The target is a DUF5655 domain-containing protein from the Parcubacteria group.

Target sequence: MKIIRQKITKSELEDLAKEIYVEMVKGVADIERGIIALGGEWHMDANEVLIKDGSAQENLWGFNIYLNKPKEERLEYNSLINIRPKQSNKSMEIESEELKNKILEIVSNLVE

Starting minibinder sequence: SAKEEIRALIFALEDLESQIERLRFSPDSNSVEVKAKIAELKRKKKKLWEILEELLEEYDDDDDDFFFDN

A model of the two together, with the target as the first chain:
């Protein structure tokens, strides 16, 4: 589990993935601060790490990175932490295209 | 409480999801035994998801903080 504040290499991403799922990494993005937490077994742990680092829950959204897909297709916007009735998201999938695009931008800035 | 039940279901569902993903990416993921285990876990996940979905339909609290104790 690592908070990513500066761009990491593909090799660093692979090292995080090898700990649990190998071909996939779970992540949580803070869309206000423009940082992510990557790795670990559960999105809820990455969410807690960012809360303890000063993030607000309303800005935290879960995603997955599939290492064997092209950069443009490697994100899956699916997590149980995305269930936010107050923010009009009642499923594991992120419903807002604007939100998905913001997360894609942040990940592009932080992960090769 | 409804919040506590929702939180417990989310934890259980994330555990099932982790078990499924570990099997999906395991070296023997194409074996009959692993495929059968994945199918079993997906059935359990679907049952728990249906309960969660019902609780969320009845949920009228504005607090989206299901994920930690405070």
């Amino acid at each position: 589990m690592k908070i990513i504040r500066q761009k990491i290499t593909k090799s660093e991403l692979e090292d995080l993935a090898k700990e649990i799922y190998v071909e996939m990494v779970k992540g949580v993005a803070d869309i206000e601060r423009g940082i992510i937490a990557l790795g670990g077994e559960w999105h809820m742990d990455a969410n807690e790490v960012l809360i303890k680092d000063g993030s607000a829950q309303e800005n935290l959204w879960g995603f997955n990175i599939y290492l064997n897909k092209p950069k443009e297709e490697r994100l899956e916007y699916n997590s149980l932490i995305n269930i936010r009735p107050k923010q009009s998201n009642k499923s594991m999938e992120i419903e807002s295209e604007e939100l998905k695009n913001k997360i894609l931008e942040i990940v592009s800035n932080l992960v090769e | 409480s409804a919040k506590e039940e929702i939180r417990a279901l989310i934890f259980a569902l994330e555990d099932l999801e982790s078990q499924i993903e570990r099997l999906r990416f395991s070296p023997d993921s194409n074996s009959v035994e692993v495929k059968a285990k994945i199918a079993e876990l997906k059935r359990k996940k679907k049952k728990l998801w249906e309960i969660l979905e019902e609780l969320l339909e009845e949920y009228d609290d504005d607090d989206d903080d299901f994920f930690f104790d405070n």

All structures and binding effects described here come from computation rather than measurement.

If the binder acquires L13Y and S18H, which way is binding expected to move?

Result: Downward, most likely. In the first helix, Y13 adds target M92 to its L80 contact, while H18 keeps the hydrogen bond to target E41 but loses the one to Y21. Binder E14 also loses its hydrogen bonds to the backbone of target H43 and M44, suggesting that the larger rings displace it. The starting design remains the parent sequence.

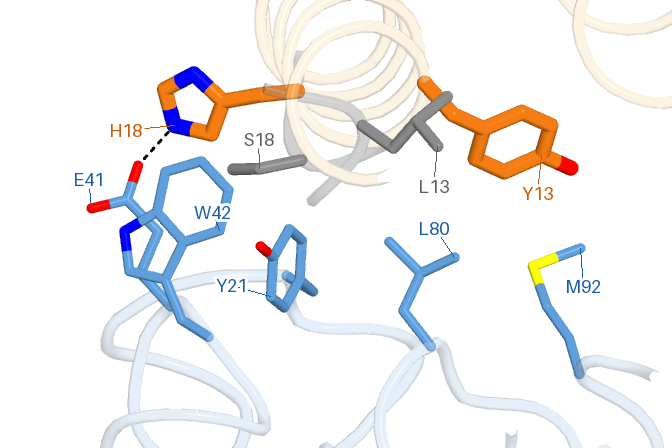
S18H and L13Y near target Y21, E41, W42, L80 and M92, with old side chains gray, new ones orange and target residues blue. Throughout, dashed lines are the polar contacts of just the one model drawn; only those that persist from model to model count as bonds in the text.

Can I order E14F with E17P without worrying about losing binding?

Result: No, predicted binding drops sharply, and the variant cannot be placed reliably on the target. Phenylalanine cannot make the hydrogen bonds of binder E14, and proline probably disrupts the first helix. Either mutation could be responsible, and neither is kept.

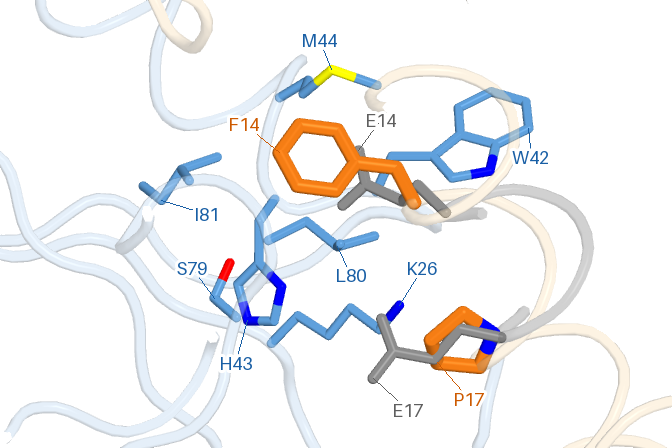
E14F and E17P laid onto the parent pose, near target W42, H43, M44 and L80.

How does D15H with D64A rate as a change to the binder?

Result: Neutral for predicted binding, so the parent sequence stays. H15 settles against target W42. In the binder's tail loop, A64 still touches target K86 but gives up the aspartate's hydrogen bonds to the K86 and Q87 backbone. Those bonds may be dispensable, or new contacts may offset them.

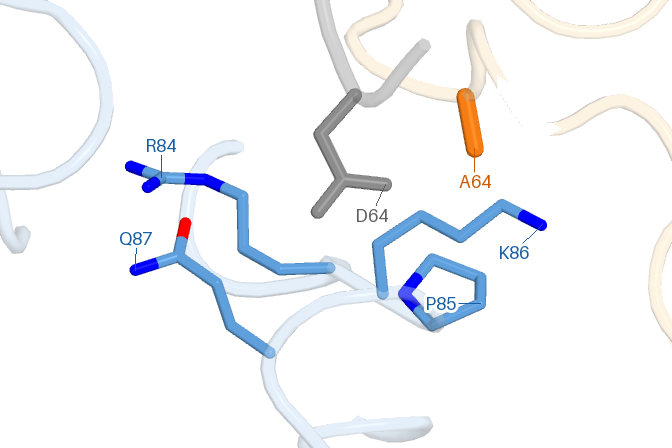
D64A beside target R84, P85, K86 and Q87.

How is binding affected by F25N and F67L?

Result: Very negatively, the prediction says, and no dependable bound structure emerges. In the parent sequence, which is retained, F25 lies against target Y21, E23, M24 and Y66, and tail residue F67 against target M44, Q57, L80 and I81. Removing both rings plausibly weakens two hydrophobic patches at once.

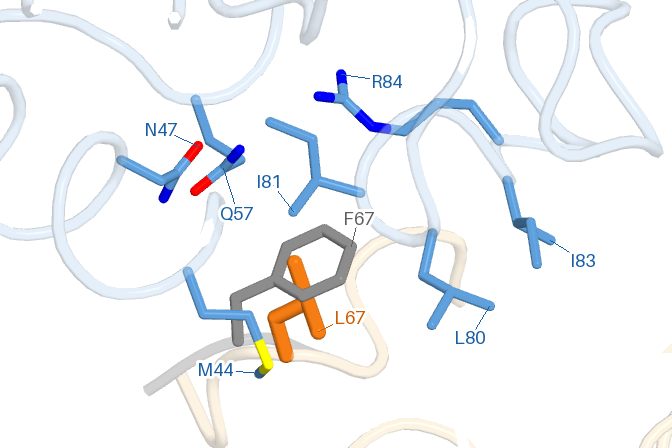
F67L among target M44, Q57, L80 and I81.

Do L13R and L52F strengthen binding to the target?

Result: No, modelled binding gets much weaker, and both are dropped. Binder L13 normally rests on target L80, while L52, in the second helix, only grazes target I83. A charge beside L80 or crowding near I83 could be costly, but the variant's placement is too uncertain to tell.

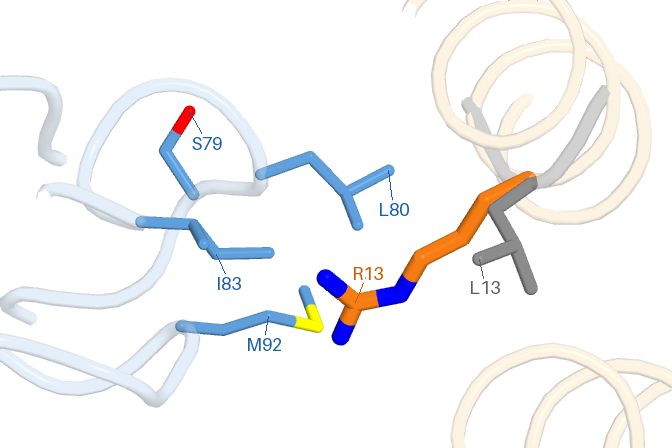
L13R laid onto the parent pose, near target L80, I83 and M92.

Suppose the parent sequence gains I10W and D64W: where does binding go?

Result: Downward, by prediction, so neither is kept. W10 reaches beyond target M44 to L80 and I81, but binder E14 loses its hydrogen bonds to the target backbone. W64 likewise forfeits those to target K86 and Q87. Extra hydrophobic contact appears not to repay these polar losses.

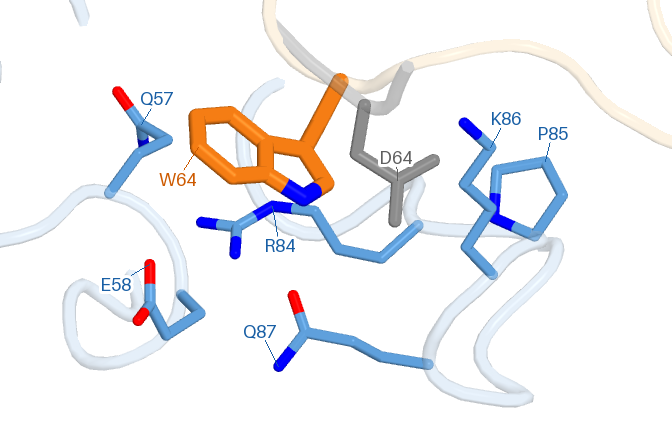
D64W near target Q57, R84, K86 and Q87.

Is it safe for binding to order R24A with F25Y?

Result: No, binding is expected to drop, and the parent sequence stands. A24 loses a marginal contact with target Y66, and Y25 also leaves that residue while staying on target Y21, E23 and M24. Less contact at this end of the helix may explain the decline.

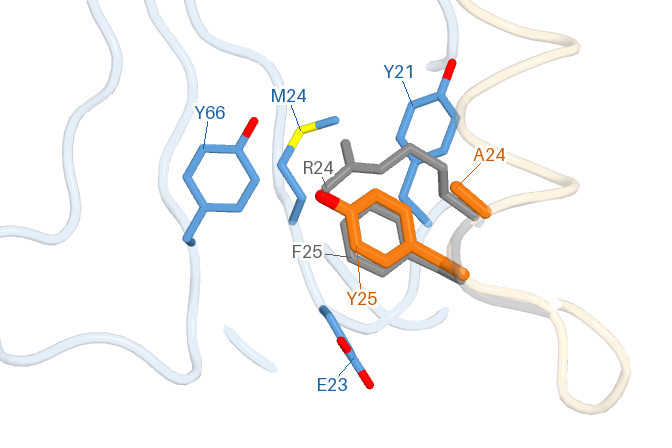
F25Y and R24A with target Y21, E23, M24 and Y66.

What rating do E14D and S18M earn?

Result: Very harmful to computed binding, so both are discarded. D14 keeps the charge but is a carbon shorter, and no longer hydrogen-bonds to the backbone of target H43 and M44. M18 cannot replace the serine's bonds to target Y21 and E41. Reach and geometry seem to matter here, beyond charge alone.

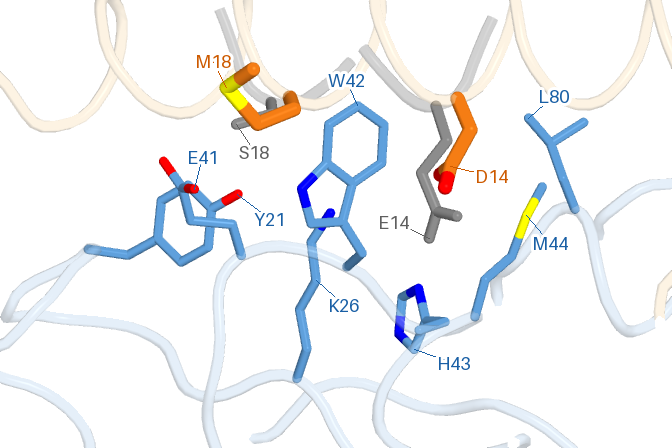
E14D and S18M near target Y21, E41, H43 and M44.

What do F11M and S18R do to binding?

Result: They weaken it greatly in the model and are not kept. R18 forms a salt bridge with target E41 but loses the hydrogen bond to target Y21, while M11 only brushes target M44, where the phenylalanine sits firmly. Arginine may be too bulky for this spot despite its complementary charge.

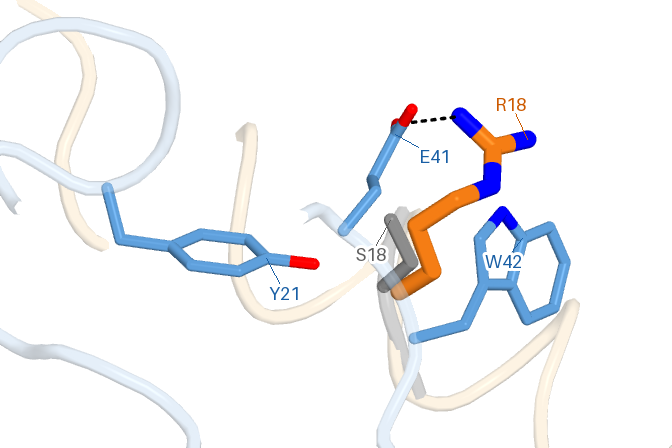
S18R beside target Y21, E41 and W42.

Does F25L with F67Y strengthen binding?

Result: Yes, predicted binding strengthens, and this variant becomes the parent sequence. Y67 keeps a ring against target Q57, L80 and I81 and adds hydrogen bonds to the backbone of target L80 and I83, a plausible source of the gain. The smaller L25 still covers target Y21 and M24, and binder R24 gains a hydrogen bond to target Y66, so either mutation may contribute.

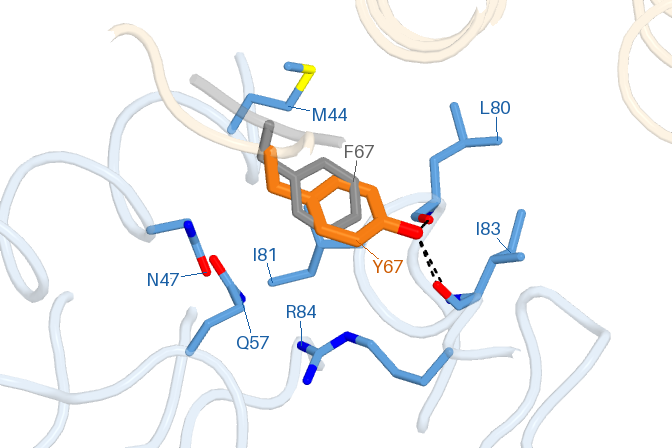
F67Y among target Q57, L80, I81 and I83.

If this parent sequence acquires I10L and F66Y, which way does binding move?

Result: Downward, according to the model, and the pair is set aside. L10 meets target L80, and Y66 meets target Q57, E58 and Q87. The tail rearranges, with binder D65 replacing D64 on the backbone of target K86. These contacts do not clearly explain the decline.

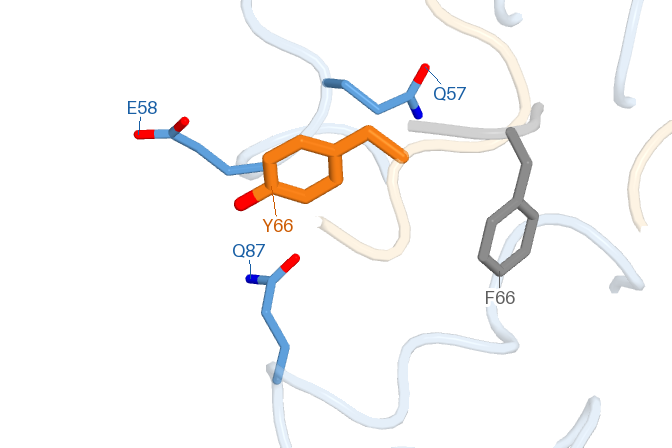
F66Y near target Q57, E58 and Q87, with the old binder laid onto the new pose.

Can I order I10F with D65Q and expect to keep binding?

Result: No, predicted binding falls, so the parent sequence is unchanged. F10 spreads over target M44, L80 and I83, while Q65 finds no lasting partner. Binder Y67 loses its contact and hydrogen bond with target L80, suggesting that the new ring competes with the tail for that surface.

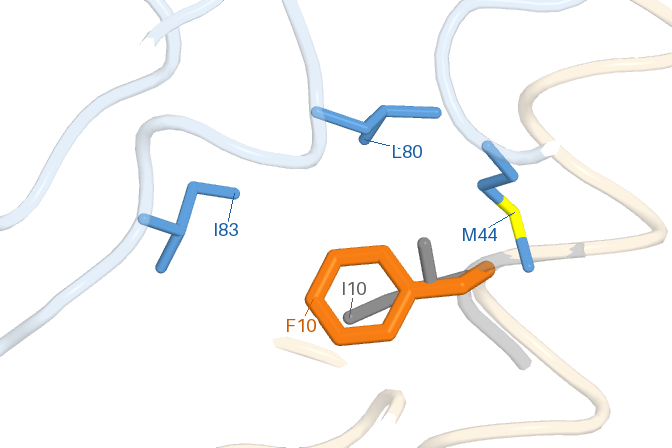
I10F beside target M44, L80 and I83.

How should R24W with Y67V be rated?

Result: Very harmful to predicted binding, and neither mutation is carried forward. W24 loses the hydrogen bond to target Y66, V67 loses all the tyrosine's steady contacts, and binder D64 lets go of target R84 and K86. Valine is probably too short to anchor the tail.

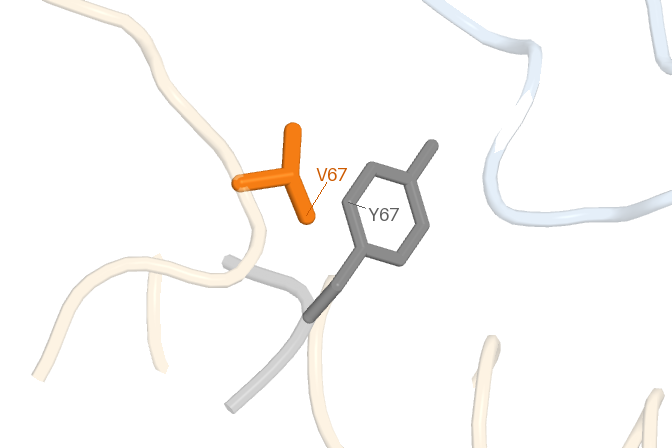
Y67V with the old binder laid onto the new pose and no target residue near enough to draw.

How is binding affected by D15M and D61Q?

Result: It isn't, really, in the prediction, and the parent sequence stays. M15 removes a negative charge near target E41 but only skims target W42. Q61, like the aspartate, hardly meets target K86. Binder R24 loses its bond to target Y66, which therefore seems nonessential.

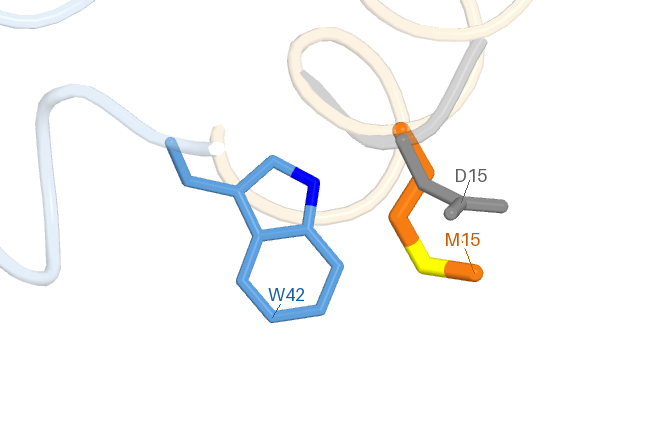
D15M beside target W42.

Do E14H and K45H make the binder hold more tightly?

Result: No, computed binding is far weaker, and both are rejected. H14 still touches target W42, M44 and L80 but lacks the glutamate's hydrogen bonds to the target backbone. Binder K45, in the second helix, has only a faint contact with target M92 to lose, making position 14 the likelier cause.

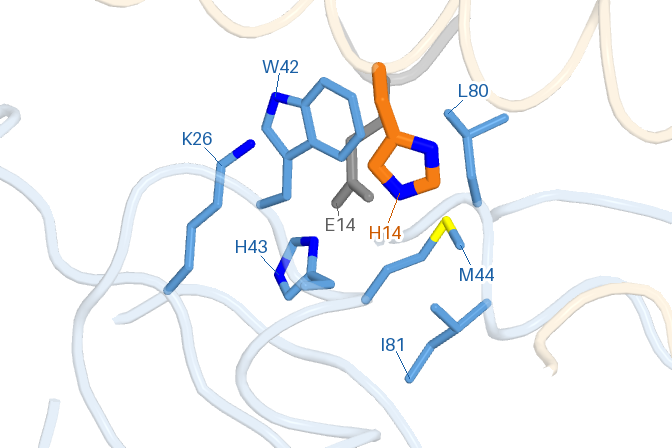
E14H near target W42, H43, M44 and L80.

Were the parent sequence to gain L13Y and F68V, where would binding head?

Result: Steeply downward, the model predicts, so neither is adopted. V68 keeps the tail's contact with target I51. Y13 again reaches target M92, and binder E14 is again disturbed, gaining a salt bridge to target K26 but no longer resting on M44 and L80. Tyrosine at 13 may unsettle its neighbour.

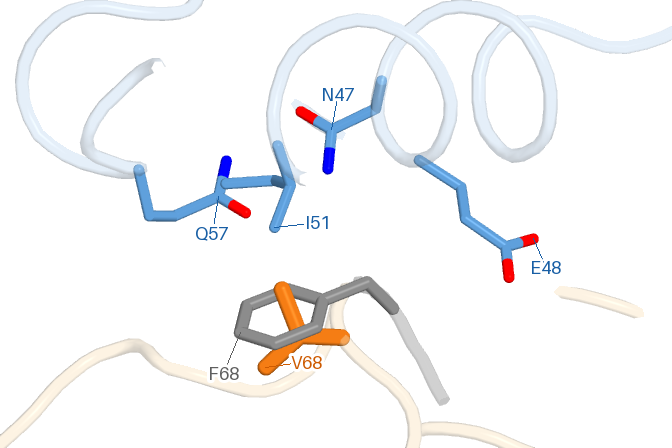
F68V near target N47, E48, I51 and Q57.

Can I order I10L with D61G without risking binding?

Result: Yes, binding is predicted to improve, and this becomes the parent sequence. L10 lightly touches target M44, L80 and I83. Binder D63 takes over from D64 against target R84 and the K86 backbone, perhaps helped by glycine's flexibility. Since I10L also appears in a weaker variant with F66Y, its own contribution is unclear.

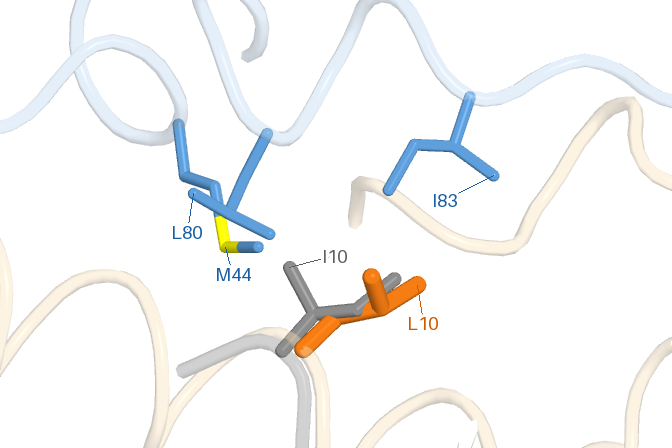
I10L beside target M44, L80 and I83.

How do E14L and S18K rate as a pair?

Result: Very harmful to modelled binding, and both are left behind. L14 touches target W42 and L80 but cannot hydrogen-bond to the H43 and M44 backbone. K18 rests on target W42 and loses the bonds to Y21 and E41. Packing again seems a poor substitute for this polar network.

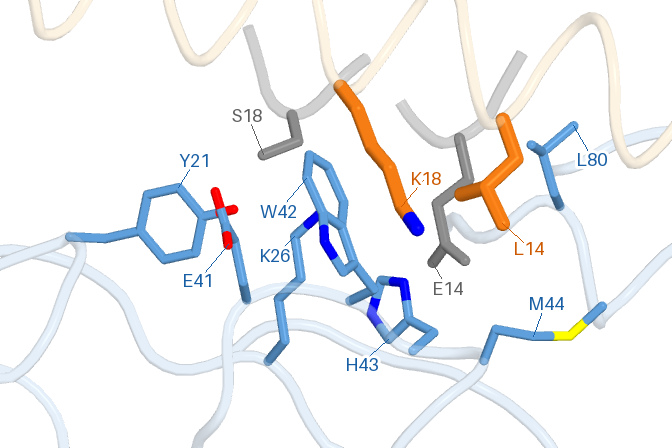
E14L and S18K near target Y21, E41, W42, H43 and M44.

Does F11V with D15S strengthen binding to the target?

Result: Yes, predicted binding strengthens, and both are kept. Binder position 11 shifts its contact from target M44 to W42, and S15 also settles against W42. Smaller side chains may fit this tryptophan better. Charge removal alone is a doubtful explanation, since the variants containing D15H and D15M come out level.

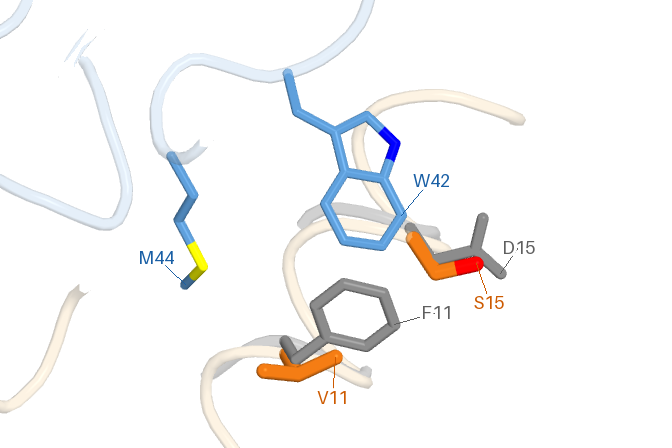
F11V and D15S beside target W42 and M44.

This last variant is the best overall, with far better predicted binding than the start and a confidently modelled interface. It carries I10L, F11V, D15S, F25L, D61G and F67Y.

Final sequence: SAKEEIRALLVALESLESQIERLRLSPDSNSVEVKAKIAELKRKKKKLWEILEELLEEYDGDDDDFYFDN

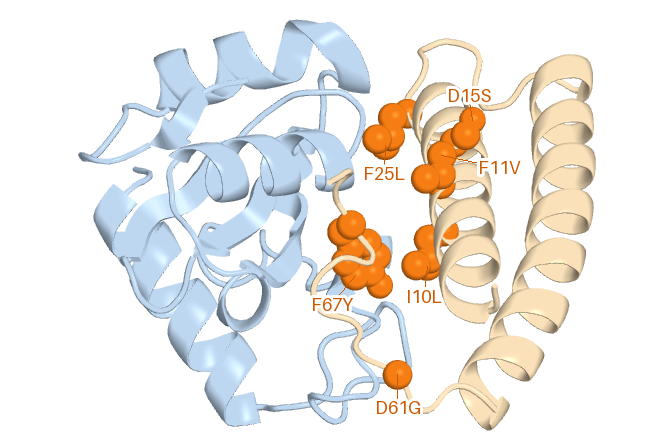
The final complex, with the target pale blue, the binder pale orange and side chains that differ from the start as orange spheres.

The predictions favor a polar core on the binder's first helix: glutamate at 14 to reach the backbone of target H43 and M44, a small serine at 18 to bond with target Y21 and E41, and arginine at 22, never varied, paired with E41. Around it they favor modest side chains, with V11 and S15 on target W42, L13 on target L80, and L25 on target Y21 and M24. Binder W49, also untested, covers target I83 and M92.

In the tail, the predictions favor tyrosine at 67, which combines ring packing with hydrogen bonds to the target backbone, and an aspartate able to reach target K86. They disfavor replacing binder E14 or S18, large rings at 10 or 13, small aliphatic residues at 67, and proline within the first helix. Because every variant changes two residues, these preferences for single positions remain inferences.